# Shaping a minibinder against a DUF7674 protein

A tryptophan sits in a helix at one end of this binding site, a broad aromatic surface among polar neighbours. At the other end lies a loop carrying charged side chains and a leucine. The target is a DUF7674 domain-containing protein from Sediminibacterium ginsengisoli, and the binder is a 74-residue, three-helix miniprotein.

Target sequence: MRFNHLSIDEVFKLLTQFNSDLNKFFAQYLQQEYSDLEKERLYYLDIAEIGRFIISNIETKTHIFTNFFVQVELILSNCDTDIENLVVVGLFESLQNSSSGKVDYHTYFDKWLLPVSKDKWNRLIDQWEGQKLTRD

Starting binder: MTRYERKVEELKELLALQLSGAINIRMSTLRAWTAENFERVMKTDNPKLKKEITELMADVNAAYDADQAARARR

Modelled complex:
Amino acid sequence: MRFNHLSIDEVFKLLTQFNSDLNKFFAQYLQQEYSDLEKERLYYLDIAEIGRFIISNIETKTHIFTNFFVQVELILSNCDTDIENLVVVGLFESLQNSSSGKVDYHTYFDKWLLPVSKDKWNRLIDQWEGQKLTRD
Amino acid sequence: MTRYERKVEELKELLALQLSGAINIRMSTLRAWTAENFERVMKTDNPKLKKEITELMADVNAAYDADQAARARR
């Protein structure tokens, strides 16, 4: 895979197809949102919906998170800067935004985040909070 | 009503809520959502929607720049 970057369609397949519940959820979402028109997708909104699915499972269905974050790591290890931005700004920011009031995003996902993912996850936190943590 | 029209309206509401302090989402997230919608809307033949998203994009960029400036202070 180091010679070819993933296509955006391959990214969404990797994120959803490993688990039947997530795959059904996302297929239903796409049919609902795009059923009447041939229009270019809004990928940042679509990937945020996957993030909302993950957050909805934090109390009851965390068994899927190991495989989900394996796919995220695979994507981040085999992507161009556009797809990296989609995962970081689209998915990770959405997970951190949606974690508020539910789980502590500083630590809750640490057991599933693999090395590339964890680096980018922590850089987002540093960018959001860094000046408050340094000397305030 | 197309998905683009619905999303422009939703993004306008999200920005207003964020600026008032009623919700707390990152301006980089709002900017990314708005920029993607902007690119799609500019390919349509809907001058009213083009005007609306252009105005929204300017407002979101201004809010993003203000947030970035605030975070860069030491």

Every structure and binding outcome here was predicted by computer, not measured. Each step altered the parent, meaning the best binder so far.

## Step 1: p.Ser28Asp and p.Arg73Lys

Ser28, in binder helix 2, hydrogen-bonded to target Glu93; Arg73, in helix 3, had no stable contact. Predicted target engagement dropped sharply, and no reliable pose emerged. Aspartate may have repelled Glu93, though it was not tested alone.

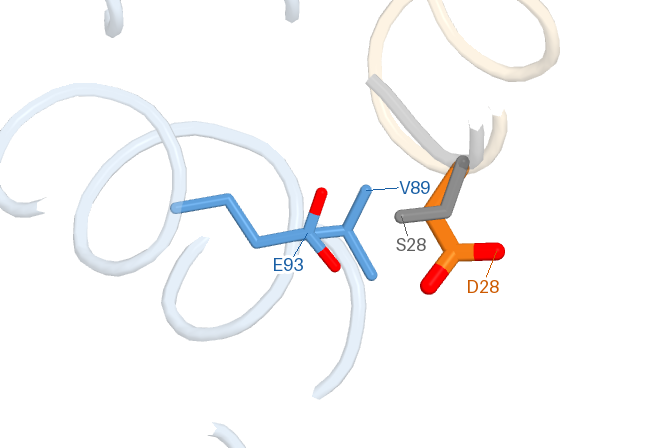
p.Ser28Asp overlaid on the parent's pose near target Val89 and Glu93, with the old side chain gray, the new orange and the target blue. Dashes in these pictures mark polar contacts in a single prediction; some don't hold up in repeat predictions, and the text doesn't count them.

## Step 2: p.Lys7Glu and p.Lys43Leu

Lys7, in helix 1, lay against target Leu42 and Leu45, while Lys43, in helix 2, formed a salt bridge with target Glu40. Put simply, the pair was predicted to stick far less tightly. Docking became uncertain, plausibly because two positive charges vanished beside an acidic surface.

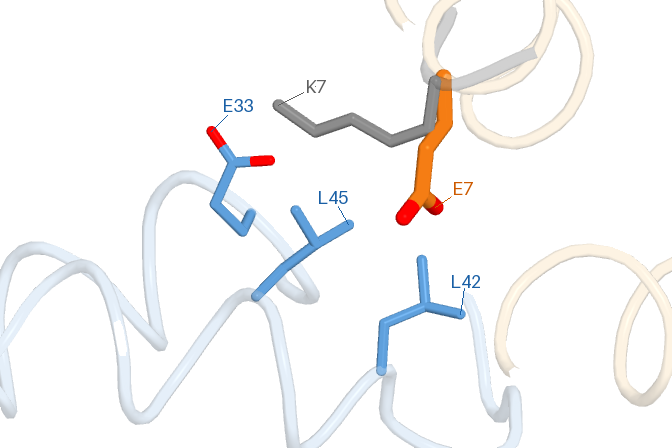
p.Lys7Glu overlaid near target Glu33, Leu42 and Leu45.

## Step 3: p.Asn24Met and p.Ile25Thr

These binder loop residues only grazed target Trp128 and Asn97, respectively. The replacements severely compromised predicted affinity and left no dependable pose. Such faint contacts do not explain the loss.

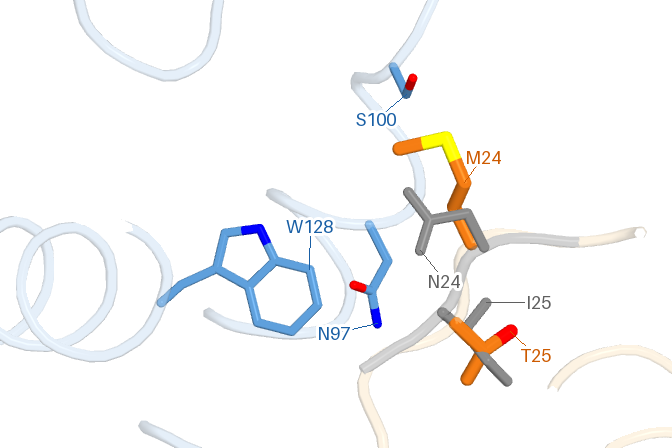
p.Asn24Met and p.Ile25Thr overlaid near target Asn97 and Trp128.

## Step 4: p.Ala70Thr

Ala70, in helix 3, made no lasting contact. When threonine went in, computed affinity held, and the parent was kept. Thr70 merely brushed target Gln131, probably too peripheral to matter.

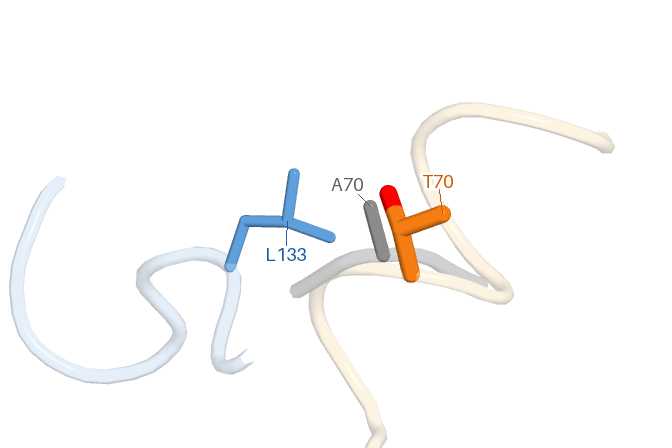
p.Ala70Thr with target Leu133.

## Step 5: p.Arg71Gln

Arg71, in helix 3, rested on target Trp128 and hydrogen-bonded to its backbone. Predicted engagement was comparable to the parent's, so arginine stayed. Gln71 skimmed target Gln127 and Gln131, while binder Ile25 settled against target Asn97. The arginine's contacts were apparently dispensable.

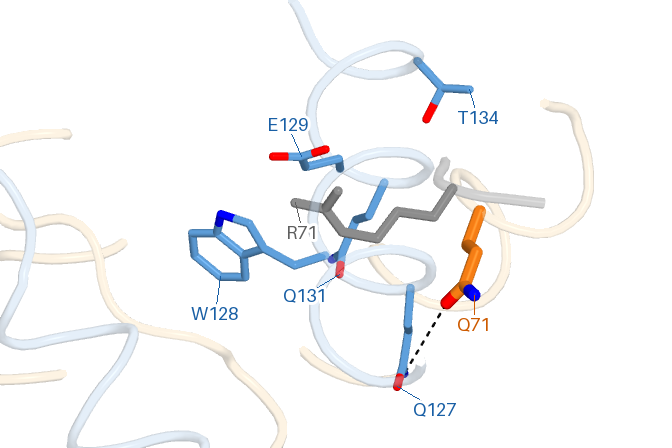
p.Arg71Gln with target Gln127, Trp128 and Gln131.

## Step 6: p.Ser28Lys and p.Ala72Thr

Ser28 hydrogen-bonded to target Glu93, whereas Ala72, in helix 3, had no regular partner. This binder was predicted to stick much less tightly, with no credible pose. Both charges had now fared badly at position 28, suggesting a need for something small and neutral, although each came with a second replacement.

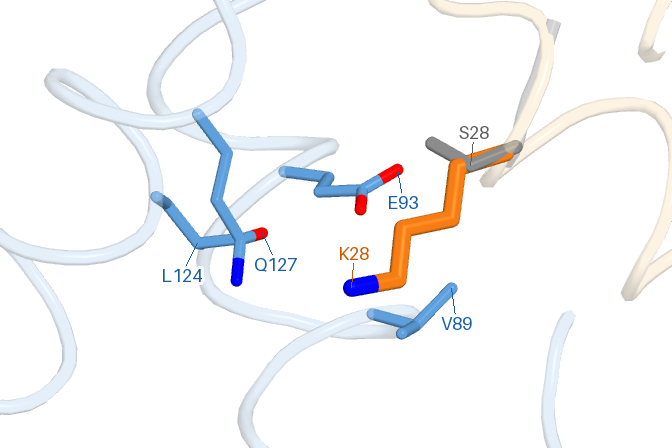
p.Ser28Lys overlaid near target Val89 and Glu93.

## Step 7: p.Glu36Asp and p.Ala72Leu

Glu36, in helix 2, nestled against target Leu42, Tyr43 and Tyr44, hydrogen-bonding to both tyrosines' backbones. Ala72 stood clear. The replacements compromised predicted affinity and were dropped.

Asp36 kept the hydrogen bonds but lost the Tyr43 packing, and Leu72 found no partner. Target Leu42 exchanged contact with binder Lys7 for Arg40. Glutamate's extra methylene probably gave a better fit.

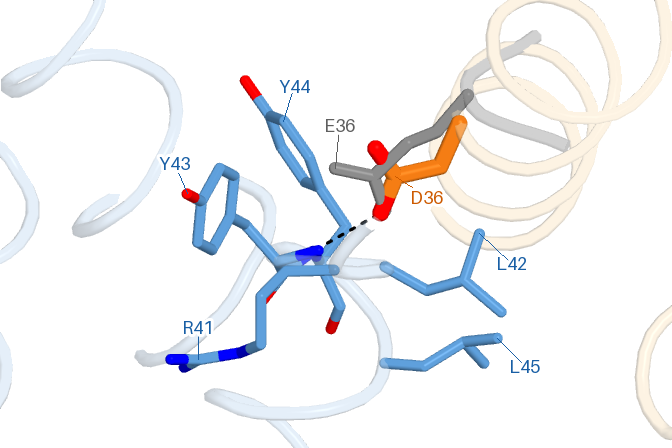
p.Glu36Asp with target Leu42, Tyr43 and Tyr44.

## Step 8: p.Arg26Glu

Arg26, in the binder's loop, lay against target Glu93, Gln96 and Trp128 and hydrogen-bonded to Gln96. With glutamate there, computed affinity fell steeply and the pose became unreliable. A negative charge beside Glu93 was the likely cause.

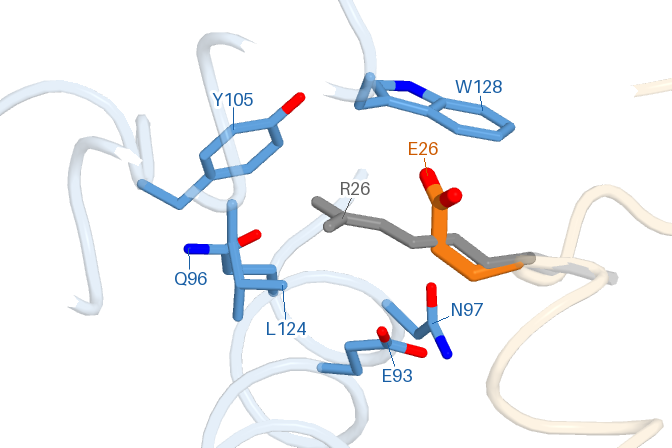
p.Arg26Glu overlaid near target Glu93, Gln96 and Trp128.

## Step 9: p.Arg3Phe

Arg3, in helix 1, touched target Glu33, Tyr34 and Leu42, with salt bridges to Glu33 and Asp46 and a hydrogen bond to Tyr34. Predicted engagement improved, making this the new parent.

Phe3 pressed against target Tyr34, Lys39 and Leu42, while binder Tyr4 and Lys7 each lost a leucine contact. Covering this greasy patch was apparently worth more than the salt bridges, which water competes for at a protein surface.

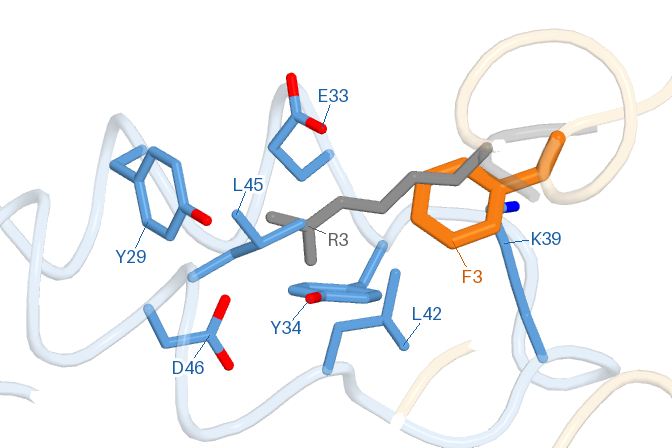
p.Arg3Phe with target Glu33, Tyr34, Lys39 and Leu42.

## Step 10: p.Arg40Gly and p.Arg71Tyr

Arg40, in helix 2, formed a salt bridge with target Glu40 and hydrogen-bonded to the target's Arg41 backbone. Binder Arg71 leaned on target Trp128 and Gln131. Together, the replacements were predicted to loosen binding greatly, and no trustworthy pose remained. Glycine removed Arg40's side chain and may have weakened the helix, though tyrosine could share the blame.

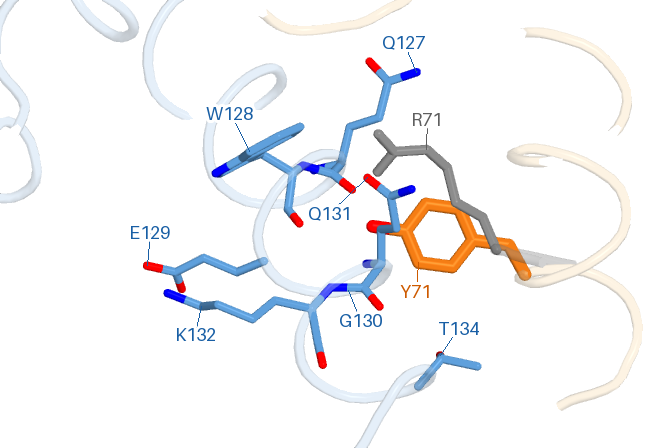
p.Arg71Tyr overlaid near target Trp128 and Gln131.

## Step 11: p.Arg40Lys and p.Ala70Arg

Arg40 again held target Glu40 and the Arg41 backbone, while Ala70 had no steady partner. The pair compromised predicted affinity and was discarded.

Lys40 preserved the salt bridge but not the backbone bond, Arg70 stayed unengaged, and binder Asn37 slipped off target Leu42. Arginine's branched tip may matter here beyond its charge.

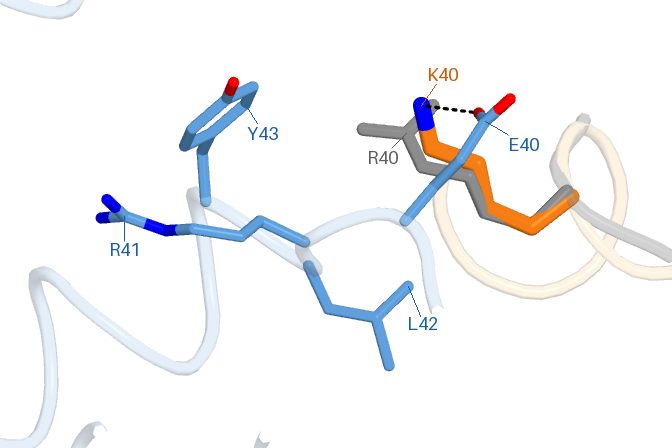
p.Arg40Lys with target Glu40, Arg41 and Leu42.

## Step 12: p.Ile25Ala and p.Asn37Leu

Ile25 grazed target Asn97, and Asn37, in helix 2, lay against target Leu42. When both replacements went in, computed affinity rose, and the variant became the parent.

Ala25 sat closer against Asn97, and Leu37 kept the Leu42 contact. Leucine is a more natural partner for leucine than polar asparagine is, but neither replacement was tested alone.

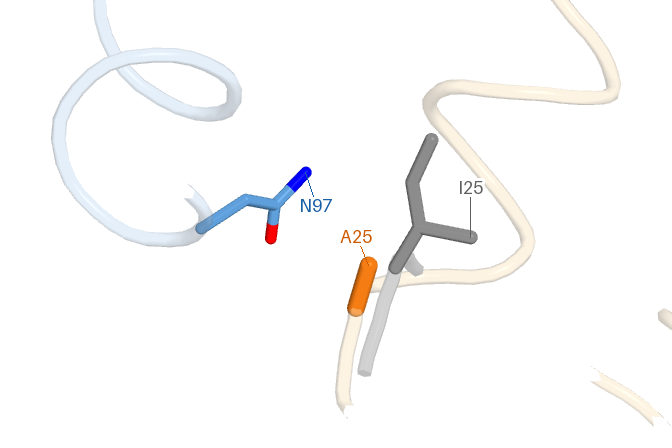
p.Ile25Ala with target Asn97.

## Step 13: p.Phe3Arg and p.Arg26Lys

Phe3 covered target Tyr34, Lys39 and Leu42. Arg26 touched target Glu93 and Trp128, hydrogen-bonding to Gln96 and, through its own backbone, to Asn97. Predicted engagement was reduced, so the parent stayed.

Arg3 reached only target Glu33 and Tyr34. Lys26 traded the Gln96 bond for one to target Tyr105, and binder Ala25 and Thr29 lost their Asn97 contacts. Undoing step 9 probably contributed, leaving lysine's share unclear.

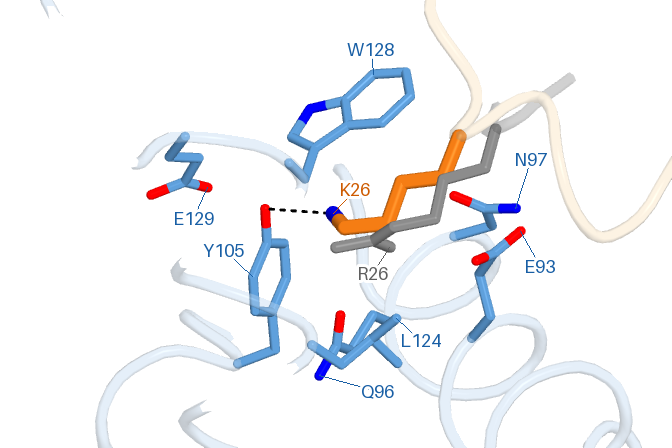
p.Arg26Lys with target Gln96, Asn97, Tyr105 and Trp128.

## Step 14: p.Trp33Ile

Trp33, in helix 2, spread across target Tyr44, Leu45 and Ala48 and hydrogen-bonded to the Tyr44 backbone. Put simply, isoleucine was predicted to make the binder stick far less tightly.

Ile33 reached only Leu45, and binder residues 25, 26 and 29 lost contacts with target Asn97. Being greasy was seemingly not enough without tryptophan's broad ring and hydrogen-bond donor.

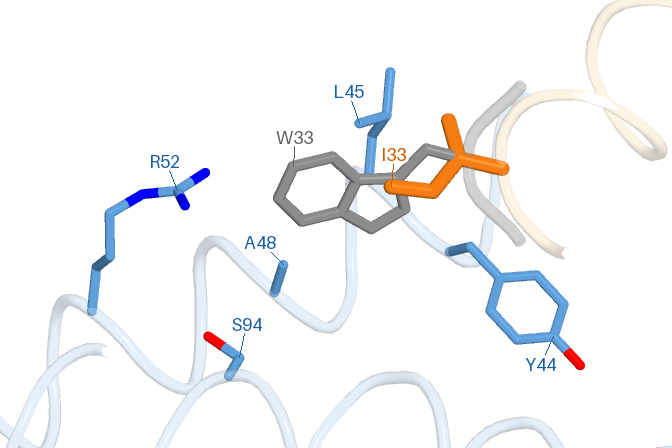
p.Trp33Ile with target Tyr44, Leu45 and Ala48.

## Step 15: p.Ala25Ile and p.Ile53Ala

Ala25 rested on target Asn97; Ile53, in helix 3, had no consistent target contact. The replacements spared predicted affinity but were not adopted. Ile25 only brushed Asn97, and Ala53 stayed away. This hinted that Leu37 had mattered more in step 12.

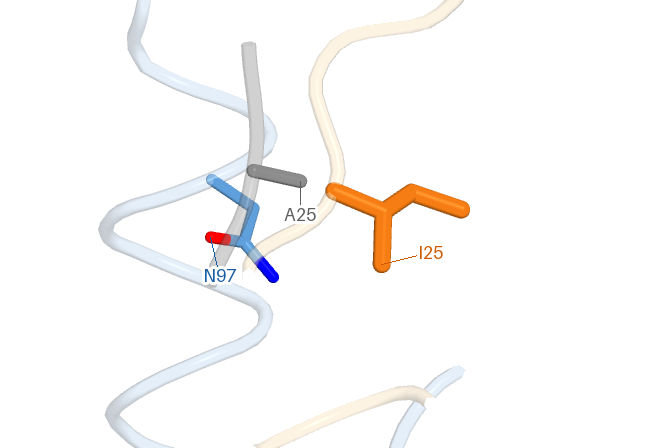
p.Ala25Ile with target Asn97.

## Step 16: p.Tyr4Lys and p.Leu37Val

Tyr4, in helix 1, hydrogen-bonded to the target's Glu40 backbone, and Leu37 touched target Leu42. With both replaced, computed affinity held, and the parent was retained.

Lys4 formed a salt bridge with target Glu38, and binder Phe3 shifted from target Lys39 to Glu38. Val37 still met Leu42, suggesting that a smaller hydrophobic residue could serve.

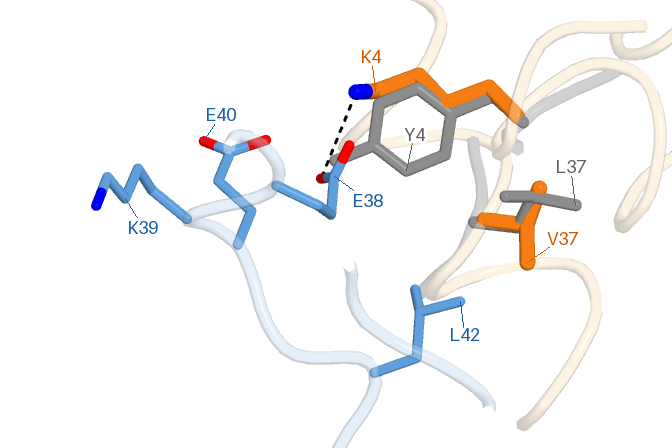
p.Tyr4Lys and p.Leu37Val with target Glu38, Glu40 and Leu42.

## Step 17: p.Ala25Ile and p.Arg26His

Ala25 sat against target Asn97, while Arg26 contacted target Glu93, Gln96, Asn97 and Trp128. Predicted engagement improved, and both replacements were kept.

Ile25 packed against Asn97. His26 retained the Gln96 and Asn97 hydrogen bonds and still lay against Glu93 and Trp128, while binder Lys7 left target Leu42. Histidine's compact ring may suit the tryptophan. Step 15 points toward it as the source of the gain, without isolating it.

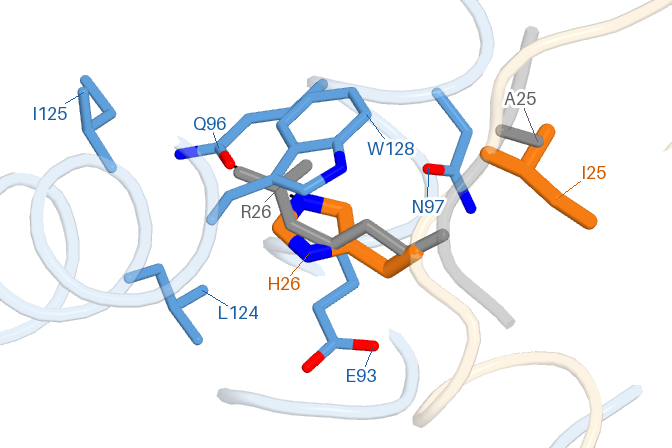
p.Arg26His and p.Ala25Ile with target Glu93, Gln96, Asn97 and Trp128.

## What this target wants from a binder

The best design came from step 17, with a confidently modelled interface and far better predicted binding than the start. Its net replacements were p.Arg3Phe, p.Arg26His and p.Asn37Leu.

Final binder: MTFYERKVEELKELLALQLSGAINIHMSTLRAWTAELFERVMKTDNPKLKKEITELMADVNAAYDADQAARARR

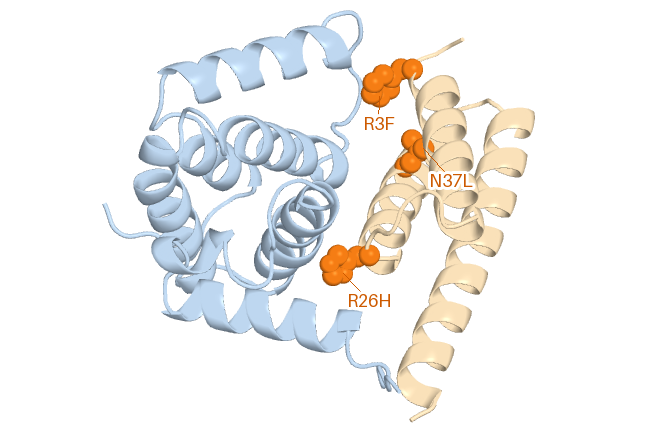
The final complex, with the target pale blue, the binder pale orange and changed side chains as orange spheres.

The predictions favor an interface built on binder helix 2, with Trp33 over target Tyr44, Leu45 and Ala48, and Glu36 reaching the target's Tyr43 and Tyr44 backbone. Around target Leu42, they favor hydrophobic cover: phenylalanine at binder position 3 and leucine or valine at 37.

Positive residues appear to suit the acidic rim, with binder Arg40 and Lys43 beside target Glu40, and binder Lys7 near target Glu33. Target Glu93 was partnered by the small hydroxyl-bearing side chains of binder Ser28 and Thr29. At position 26, the best design had histidine, which met target Trp128 while hydrogen-bonding to Gln96.

The clearest things to avoid are an acid at position 26 and isoleucine in place of Trp33. Paired replacements also argue against charge at 28, shortening Glu36, replacing Arg40 and removing both lysines at 7 and 43. Threonine at 70 and glutamine at 71 made little predicted difference, so that end of helix 3 appears to offer some freedom.